The binder covers a strand near the end of a bacterial KTSC domain-containing protein, together with neighboring parts of its sheet and helices.

Target sequence: MPYANYTSKEVESKGEAIYEQQIRDKVEPKDKGKFLVIDIETGEYEIDYDDLLATKRMLARFPNAVLYGLRIGFPSAYRLGGRFAVKQ

Starting minibinder, 90 residues: MKIIFKNRGGRIYVYAKNEKGNEAKVITRILPDGTVIFTLMYPTEMSEKTEEEIEKKFGKNVKKIAKEFLEFYKKVKKNPKIKELIIEVN

The two are predicted to dock like this:
Amino acid sequence: MPYANYTSKEVESKGEAIYEQQIRDKVEPKDKGKFLVIDIETGEYEIDYDDLLATKRMLARFPNAVLYGLRIGFPSAYRLGGRFAVKQ
Amino acid sequence: MKIIFKNRGGRIYVYAKNEKGNEAKVITRILPDGTVIFTLMYPTEMSEKTEEEIEKKFGKNVKKIAKEFLEFYKKVKKNPKIKELIIEVN
């Protein structure tokens, strides 16, 4: 399902709420500095030193995920946008 | 807009950069049937307007980008010392 149903602001606020309410206390003490990627539909997440690897694992598990990414304990964050499939 | 392909340690990194220097990372996957999947990643500080601009230009040119990506991927497999390719798309 394309995520045209969410604005960028909705993805950010939903992702931040999931992080603050369900994830932060579990990960921030031991995983500070790593990248965390959250599927805002399921609340599932992946952690990696490499944001692209965490994202690839999430998309392998949930190909239609609406993802919000952040660096644990730091203010940097990212959103996933368009997905393009090109047959050869 | 520029599409930048970089080989770092055998992994190919892809970026889309508009004329103002705003940059999105591009996640790539090649399926067994040869289909190329691109997913764009935007920093949260990028405005929705800039995101839409990059998304539209990328989508308009996606067949060319996929062709160039696959050619670069093949070249790097044969010669891992090849480091970078930059293409211009409109």

All structures and outcomes here come from computation, not measurement. Initially, the binder's fourth strand pairs with that target strand, and its helix lies alongside. Each trial makes substitutions in the reference, the best binder so far.

Problem: Binder T39 touches target L80, and binder M41 touches target Y78 and L80. What follows from T to Y at position 39 and M to W at position 41?

Solution: Predicted affinity rises sharply, and this becomes the reference. Y39 adds target L59 and R83. W41 nestles among target F35, V37, L67 and G69 and hydrogen-bonds to T55, probably filling a hydrophobic pocket, though neither substitution is tested alone.

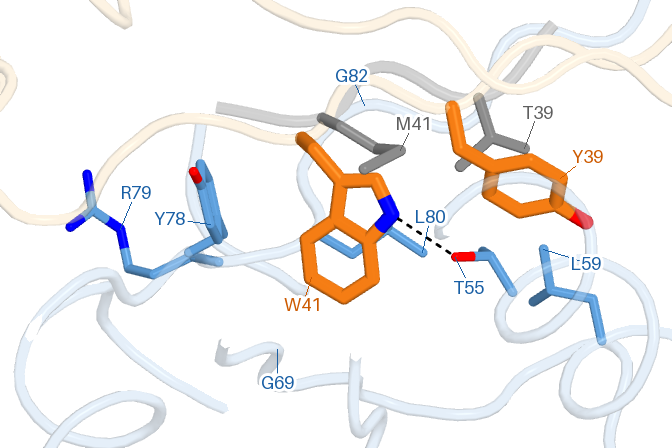
Substitutions at positions 39 and 41, old side chains gray and new orange, with target T55, L59 and Y78 in blue. Each close-up shows one of several predicted models, with close polar atoms joined by dashes; a bond that most other predictions lack is treated as absent in the text.

Problem: Binder T28 grazes target K56, Y39 contacts target L59, L80 and R83, and G59 grazes target F84. How do T to E at position 28, Y to D at position 39 and G to S at position 59 fare?

Solution: They are predicted to weaken binding greatly. Salt bridges form with target K56 and R83, but apparently cannot replace aromatic packing against L59.

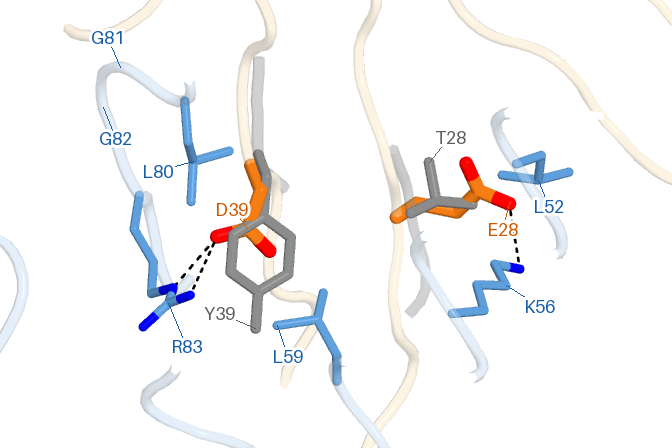
Substitutions at positions 28 and 39, near target K56 and R83.

Problem: Binder W41 occupies the pocket, while Y42 pairs with target R79's backbone. What about W to M at position 41 and Y to F at position 42?

Solution: A much weaker binder is expected. F42 preserves the pairing, but M41 reaches only target Y78 and L80, suggesting an underfilled pocket.

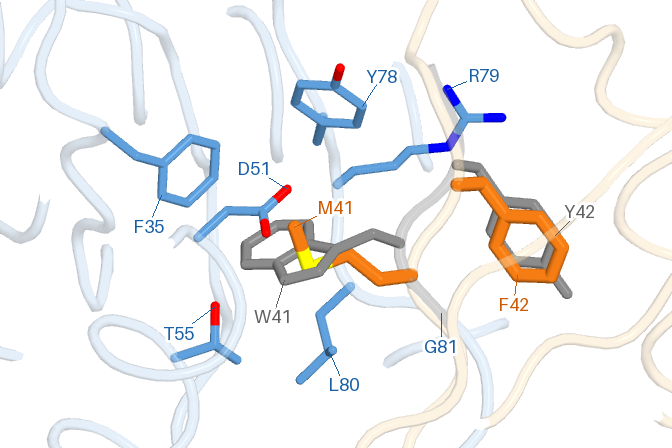
Substitutions at positions 41 and 42, near target Y78, R79 and L80.

Problem: Binder Y13 contacts target D50 and L52, and helical V62 contacts target F84 and V86. What happens with Y to W at position 13 and V to W at position 62?

Solution: Predicted affinity falls steeply. The binder cannot be placed reliably, so crowding by tryptophan is only a guess.

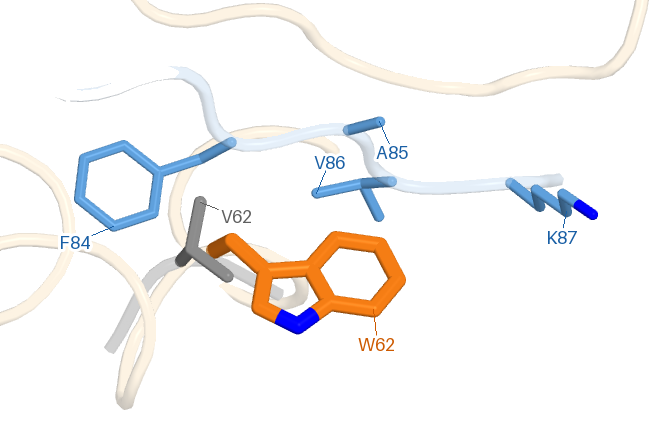
V to W at position 62, overlaid on the reference pose near target F84 and V86.

Problem: Binder I12 brushes target L52, and helical L70 rests on target Q88. What do I to T at position 12 and L to V at position 70 do?

Solution: They are predicted to impair binding severely. Both contacts fade, which hardly explains so large a drop; the smaller side chains may support the binder's fold less well.

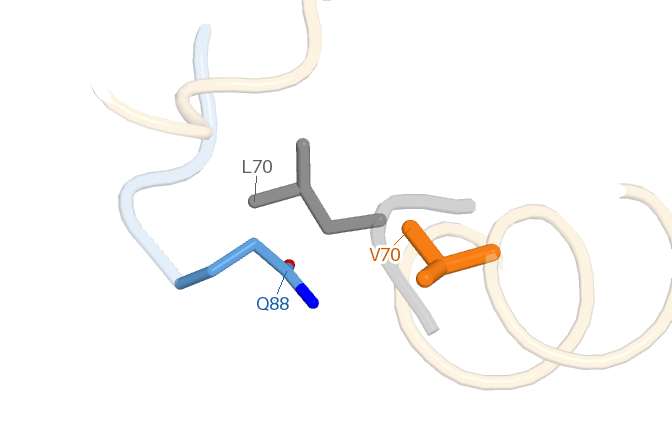
L to V at position 70, near target Q88.

Problem: Binder I27, on the third strand, touches target L52 and T55, and Y42 pairs with target R79. How about I to L at position 27 and Y to F at position 42?

Solution: The pair is predicted to improve binding and enters the reference. L27 lies against target D51 and L52, perhaps fitting that helix better, while F42 keeps tyrosine's contacts. Either could contribute.

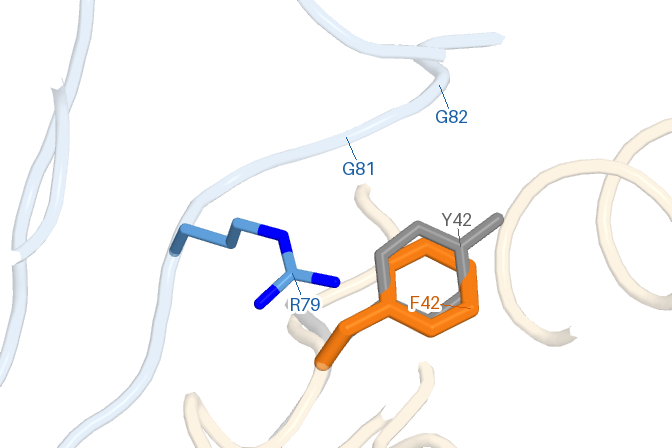
Y to F at position 42, near target R79 and G81.

Problem: Binder L27 touches target D51 and L52, P43 contacts target Y78 and R79, and E45 skims target A77. What follows from L to V at position 27, P to E at position 43 and E to M at position 45?

Solution: Predicted affinity falls sharply. V27 trades target D51 for T55, M45 makes no lasting contact, and E43 loses a backbone hydrogen bond to target R79. Proline's rigidity may have shaped the strand's end.

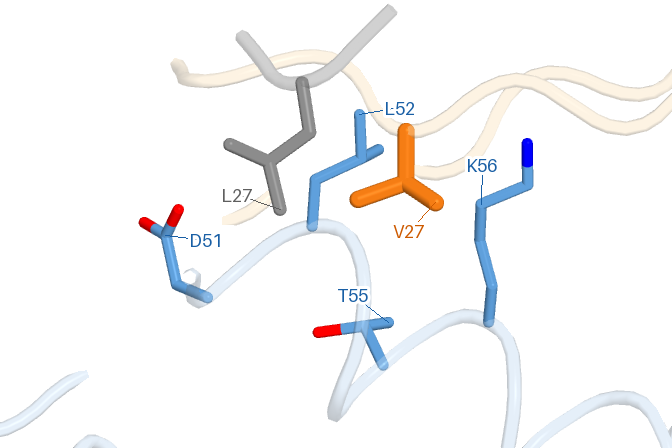
L to V at position 27, near target D51, L52 and T55.

Problem: Binder T35 touches target A85, while L40 and F42 pair with the target strand. What of T to S at position 35, L to K at position 40 and F to Y at position 42?

Solution: This is expected to be a far weaker binder. Backbone bonds to target R79, G81 and G82 disappear. Since Y42 paired normally before, the likelier cause is charged lysine replacing leucine beside target F84.

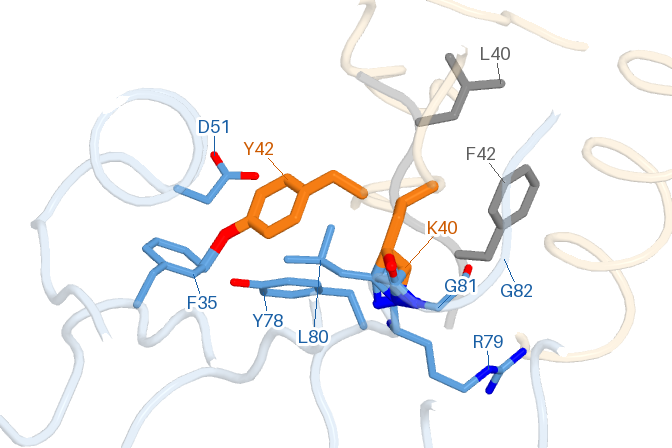
Substitutions at positions 40 and 42, near target R79, G81 and G82.

Problem: Binder R11 forms salt bridges with target D50 and D51, I37 touches target A85, and W41 fills the pocket. How do R to E at position 11, I to V at position 37 and W to F at position 41 fare?

Solution: They are predicted to impair binding greatly. E11 switches to target K56, V37 meets target R83, and F41 retains only target T55, L67 and L80. Both the smaller ring and the charge reversal may matter.

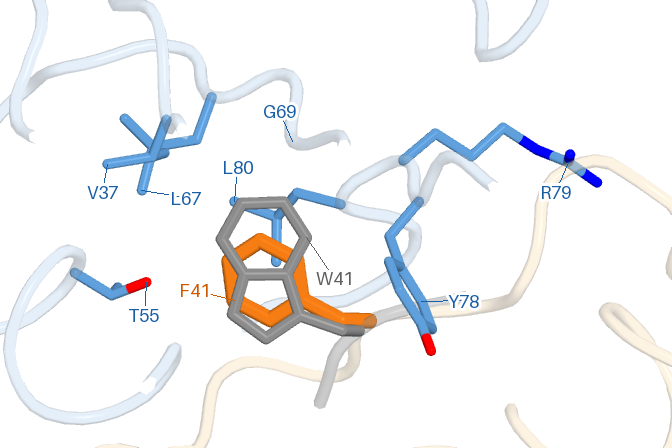
W to F at position 41, near target T55, L67 and L80.

Problem: Binder L27 and Y39 lean on the target helix around L52, beside binder W41's pocket. What happens with L to I at position 27, Y to T at position 39 and W to M at position 41?

Solution: Predicted affinity falls a long way. T39 touches only target L80, and M41 misses target F35, V37 and L67, again suggesting too little buried surface.

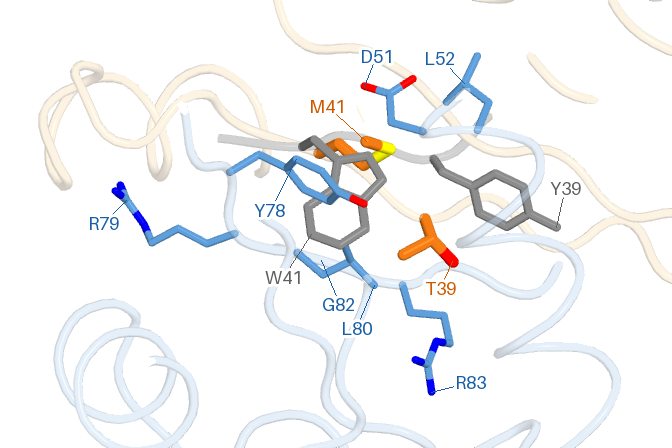
Substitutions at positions 39 and 41, near target L52, Y78 and L80.

Problem: Binder R29 sits against like-charged target K56, and Y39 touches target L52, T55, L59 and R83. What about R to E at position 29 and Y to T at position 39?

Solution: Predicted binding is about the same, so the reference stays. E29 forms a salt bridge with target K56, possibly offsetting the packing that threonine gives up.

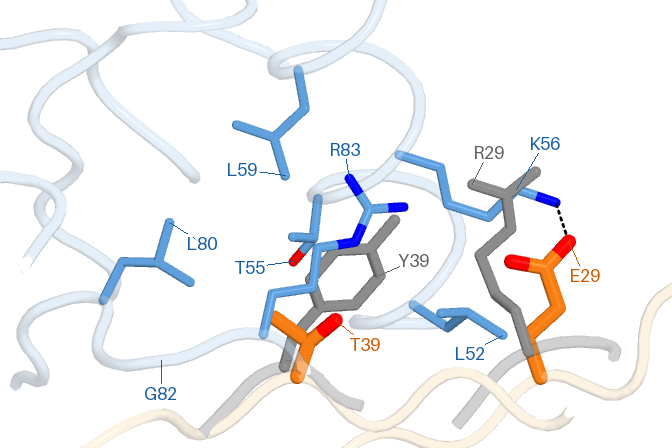
Substitutions at positions 29 and 39, near target K56 and L59.

Problem: Binder R29 faces target K56, helical E55 hydrogen-bonds to the backbone of target M1 and G82, and N90 has no stable partner. What do R to E at position 29, E to V at position 55 and N to H at position 90 do?

Solution: Together they are predicted to strengthen binding, giving a new reference. E29 bridges to target K56, V55 meets target F84, and H90 stays free. Charge pairing and hydrophobic packing plausibly both help.

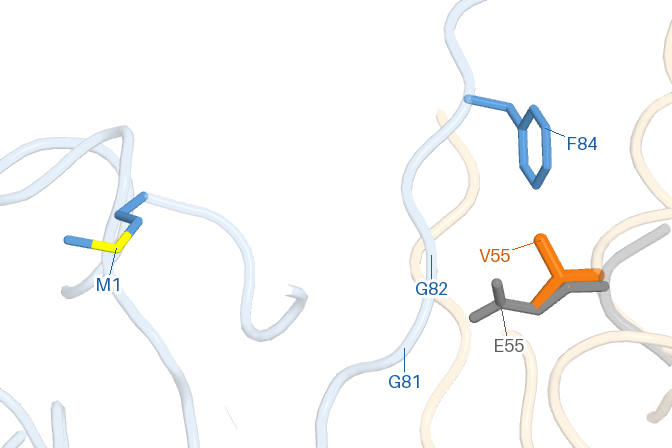
E to V at position 55, near target G82 and F84.

Problem: Binder Y39 spans the target helix and R83, loop residue T44 touches target E12, Y68, A77 and Y78, and E51 bonds to target Y3 and R79. How about Y to Q at position 39, T to W at position 44 and E to V at position 51?

Solution: A much weaker binder is expected. Q39 leaves the helix, W44 lacks threonine's side-chain hydrogen bond to target A77, and V51 loses the salt bridge to target R79. Any of these could be responsible.

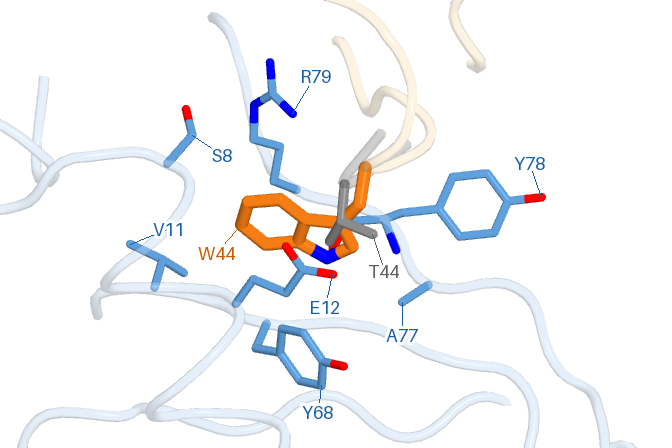
T to W at position 44, near target E12 and A77.

Problem: Binder K25 bridges to target D51 near like-charged R71, and K63 grazes target V86. What follows from K to Q at position 25 and K to R at position 63?

Solution: Predicted affinity holds level, and the reference stands. Both new residues only brush the target; losing an attraction and a repulsion together may cancel out.

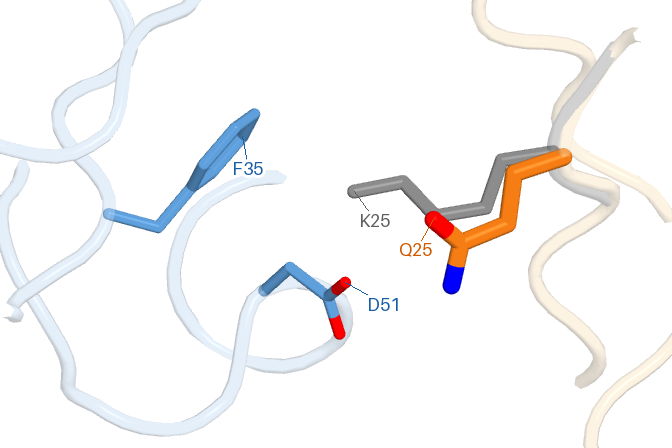
K to Q at position 25, near target F35 and D51.

Problem: Binder T28 skims target L52, and the backbone of binder M46 bonds to target R79. What of T to N at position 28 and M to E at position 46?

Solution: Predicted binding is essentially unchanged, and neither is kept. Both contacts persist, probably because neither depends much on the side chain.

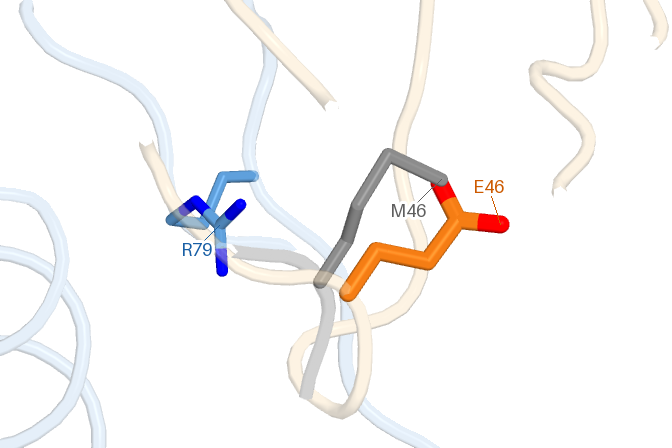
M to E at position 46, near target R79.

Problem: Binder V36 pairs with target V86, and W41 sits in the pocket. How do V to L at position 36 and W to I at position 41 fare?

Solution: They are predicted to weaken binding drastically. L36 keeps its pairing, but I41 touches only target Y78, presumably leaving the pocket vacant.

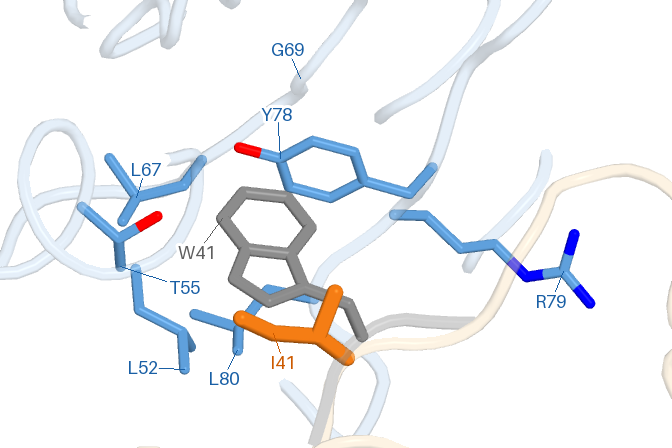
W to I at position 41, near target T55, L67 and Y78.

Problem: Binder I37, F42 and A66 rest on target A85, G81 and V86, respectively. What happens with I to Y at position 37, F to R at position 42 and A to F at position 66?

Solution: Predicted affinity falls heavily. Although F66 gains target K87 and Q88, and R42 bonds to target S8, the new arginine also approaches target R79, where repulsion may outweigh those gains.

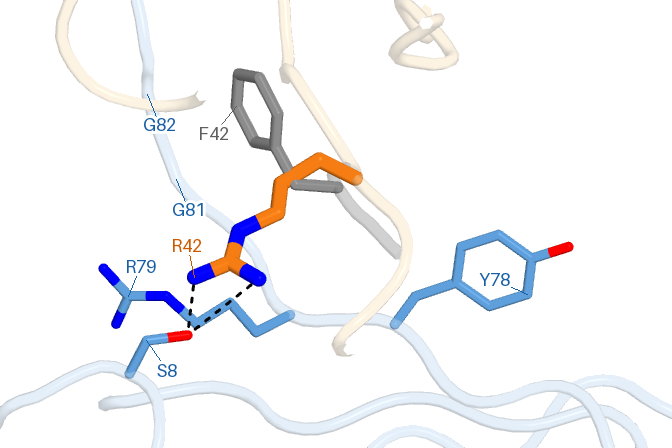
F to R at position 42, near target S8 and R79.

Problem: Binder K25 bridges to target D51, and V62 touches target F84 and V86. What about K to M at position 25 and V to F at position 62?

Solution: Binding is expected to be similar, and the reference remains. The salt bridge goes, while F62 adds target A85, suggesting room for a ring here.

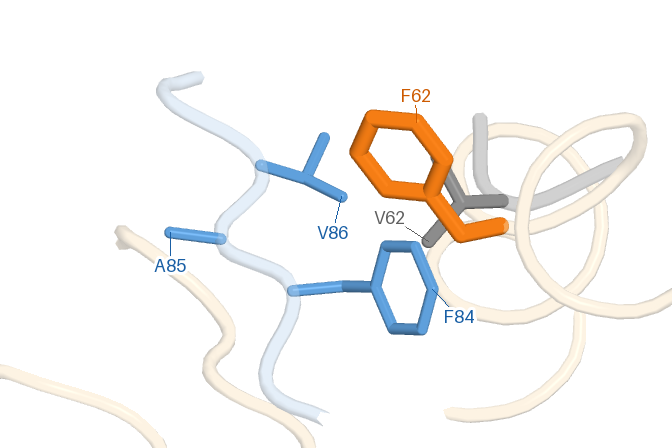
V to F at position 62, near target F84, A85 and V86.

The best design comes from trial 12 and is expected to bind far more strongly than the start. It carries L27, E29, Y39, W41, F42, V55 and H90.

Final sequence: MKIIFKNRGGRIYVYAKNEKGNEAKVLTEILPDGTVIFYLWFPTEMSEKTEEEIVKKFGKNVKKIAKEFLEFYKKVKKNPKIKELIIEVH

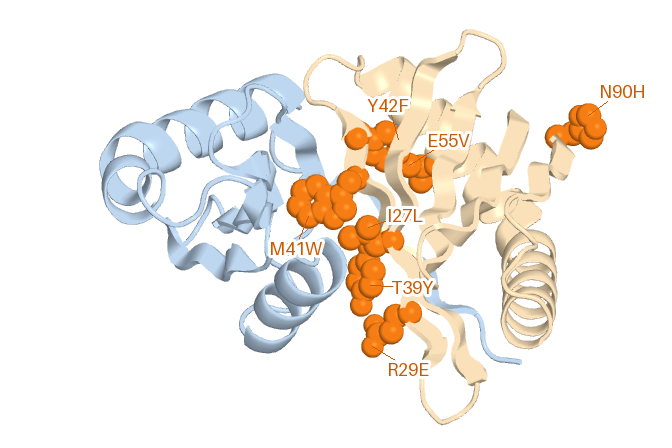
The final complex, target pale blue and binder pale orange, with substituted side chains as orange spheres.

The predictions favor a binder whose positions 36 to 44 pair with the target strand, with W41 filling the adjacent pocket and hydrogen-bonding to target T55. Every variant that shrinks this tryptophan fares far worse, though always alongside other substitutions. They also favor nonpolar binder residues at positions 40, 55, 58 and 62 around target F84, binder L27 and Y39 against the target helix, and binder P43 and T44 at the strand's end. Y39 appears replaceable by threonine when E29 arrives with it.

The favored charges are complementary: binder R11 by target D50 and D51, binder E29 by target K56, and binder E51 by target R79. Judging from combined substitutions, the predictions discourage positive charge at positions 40 and 42, aspartate at 39, paired tryptophans at 13 and 62, and shrinking positions 12 and 70 together.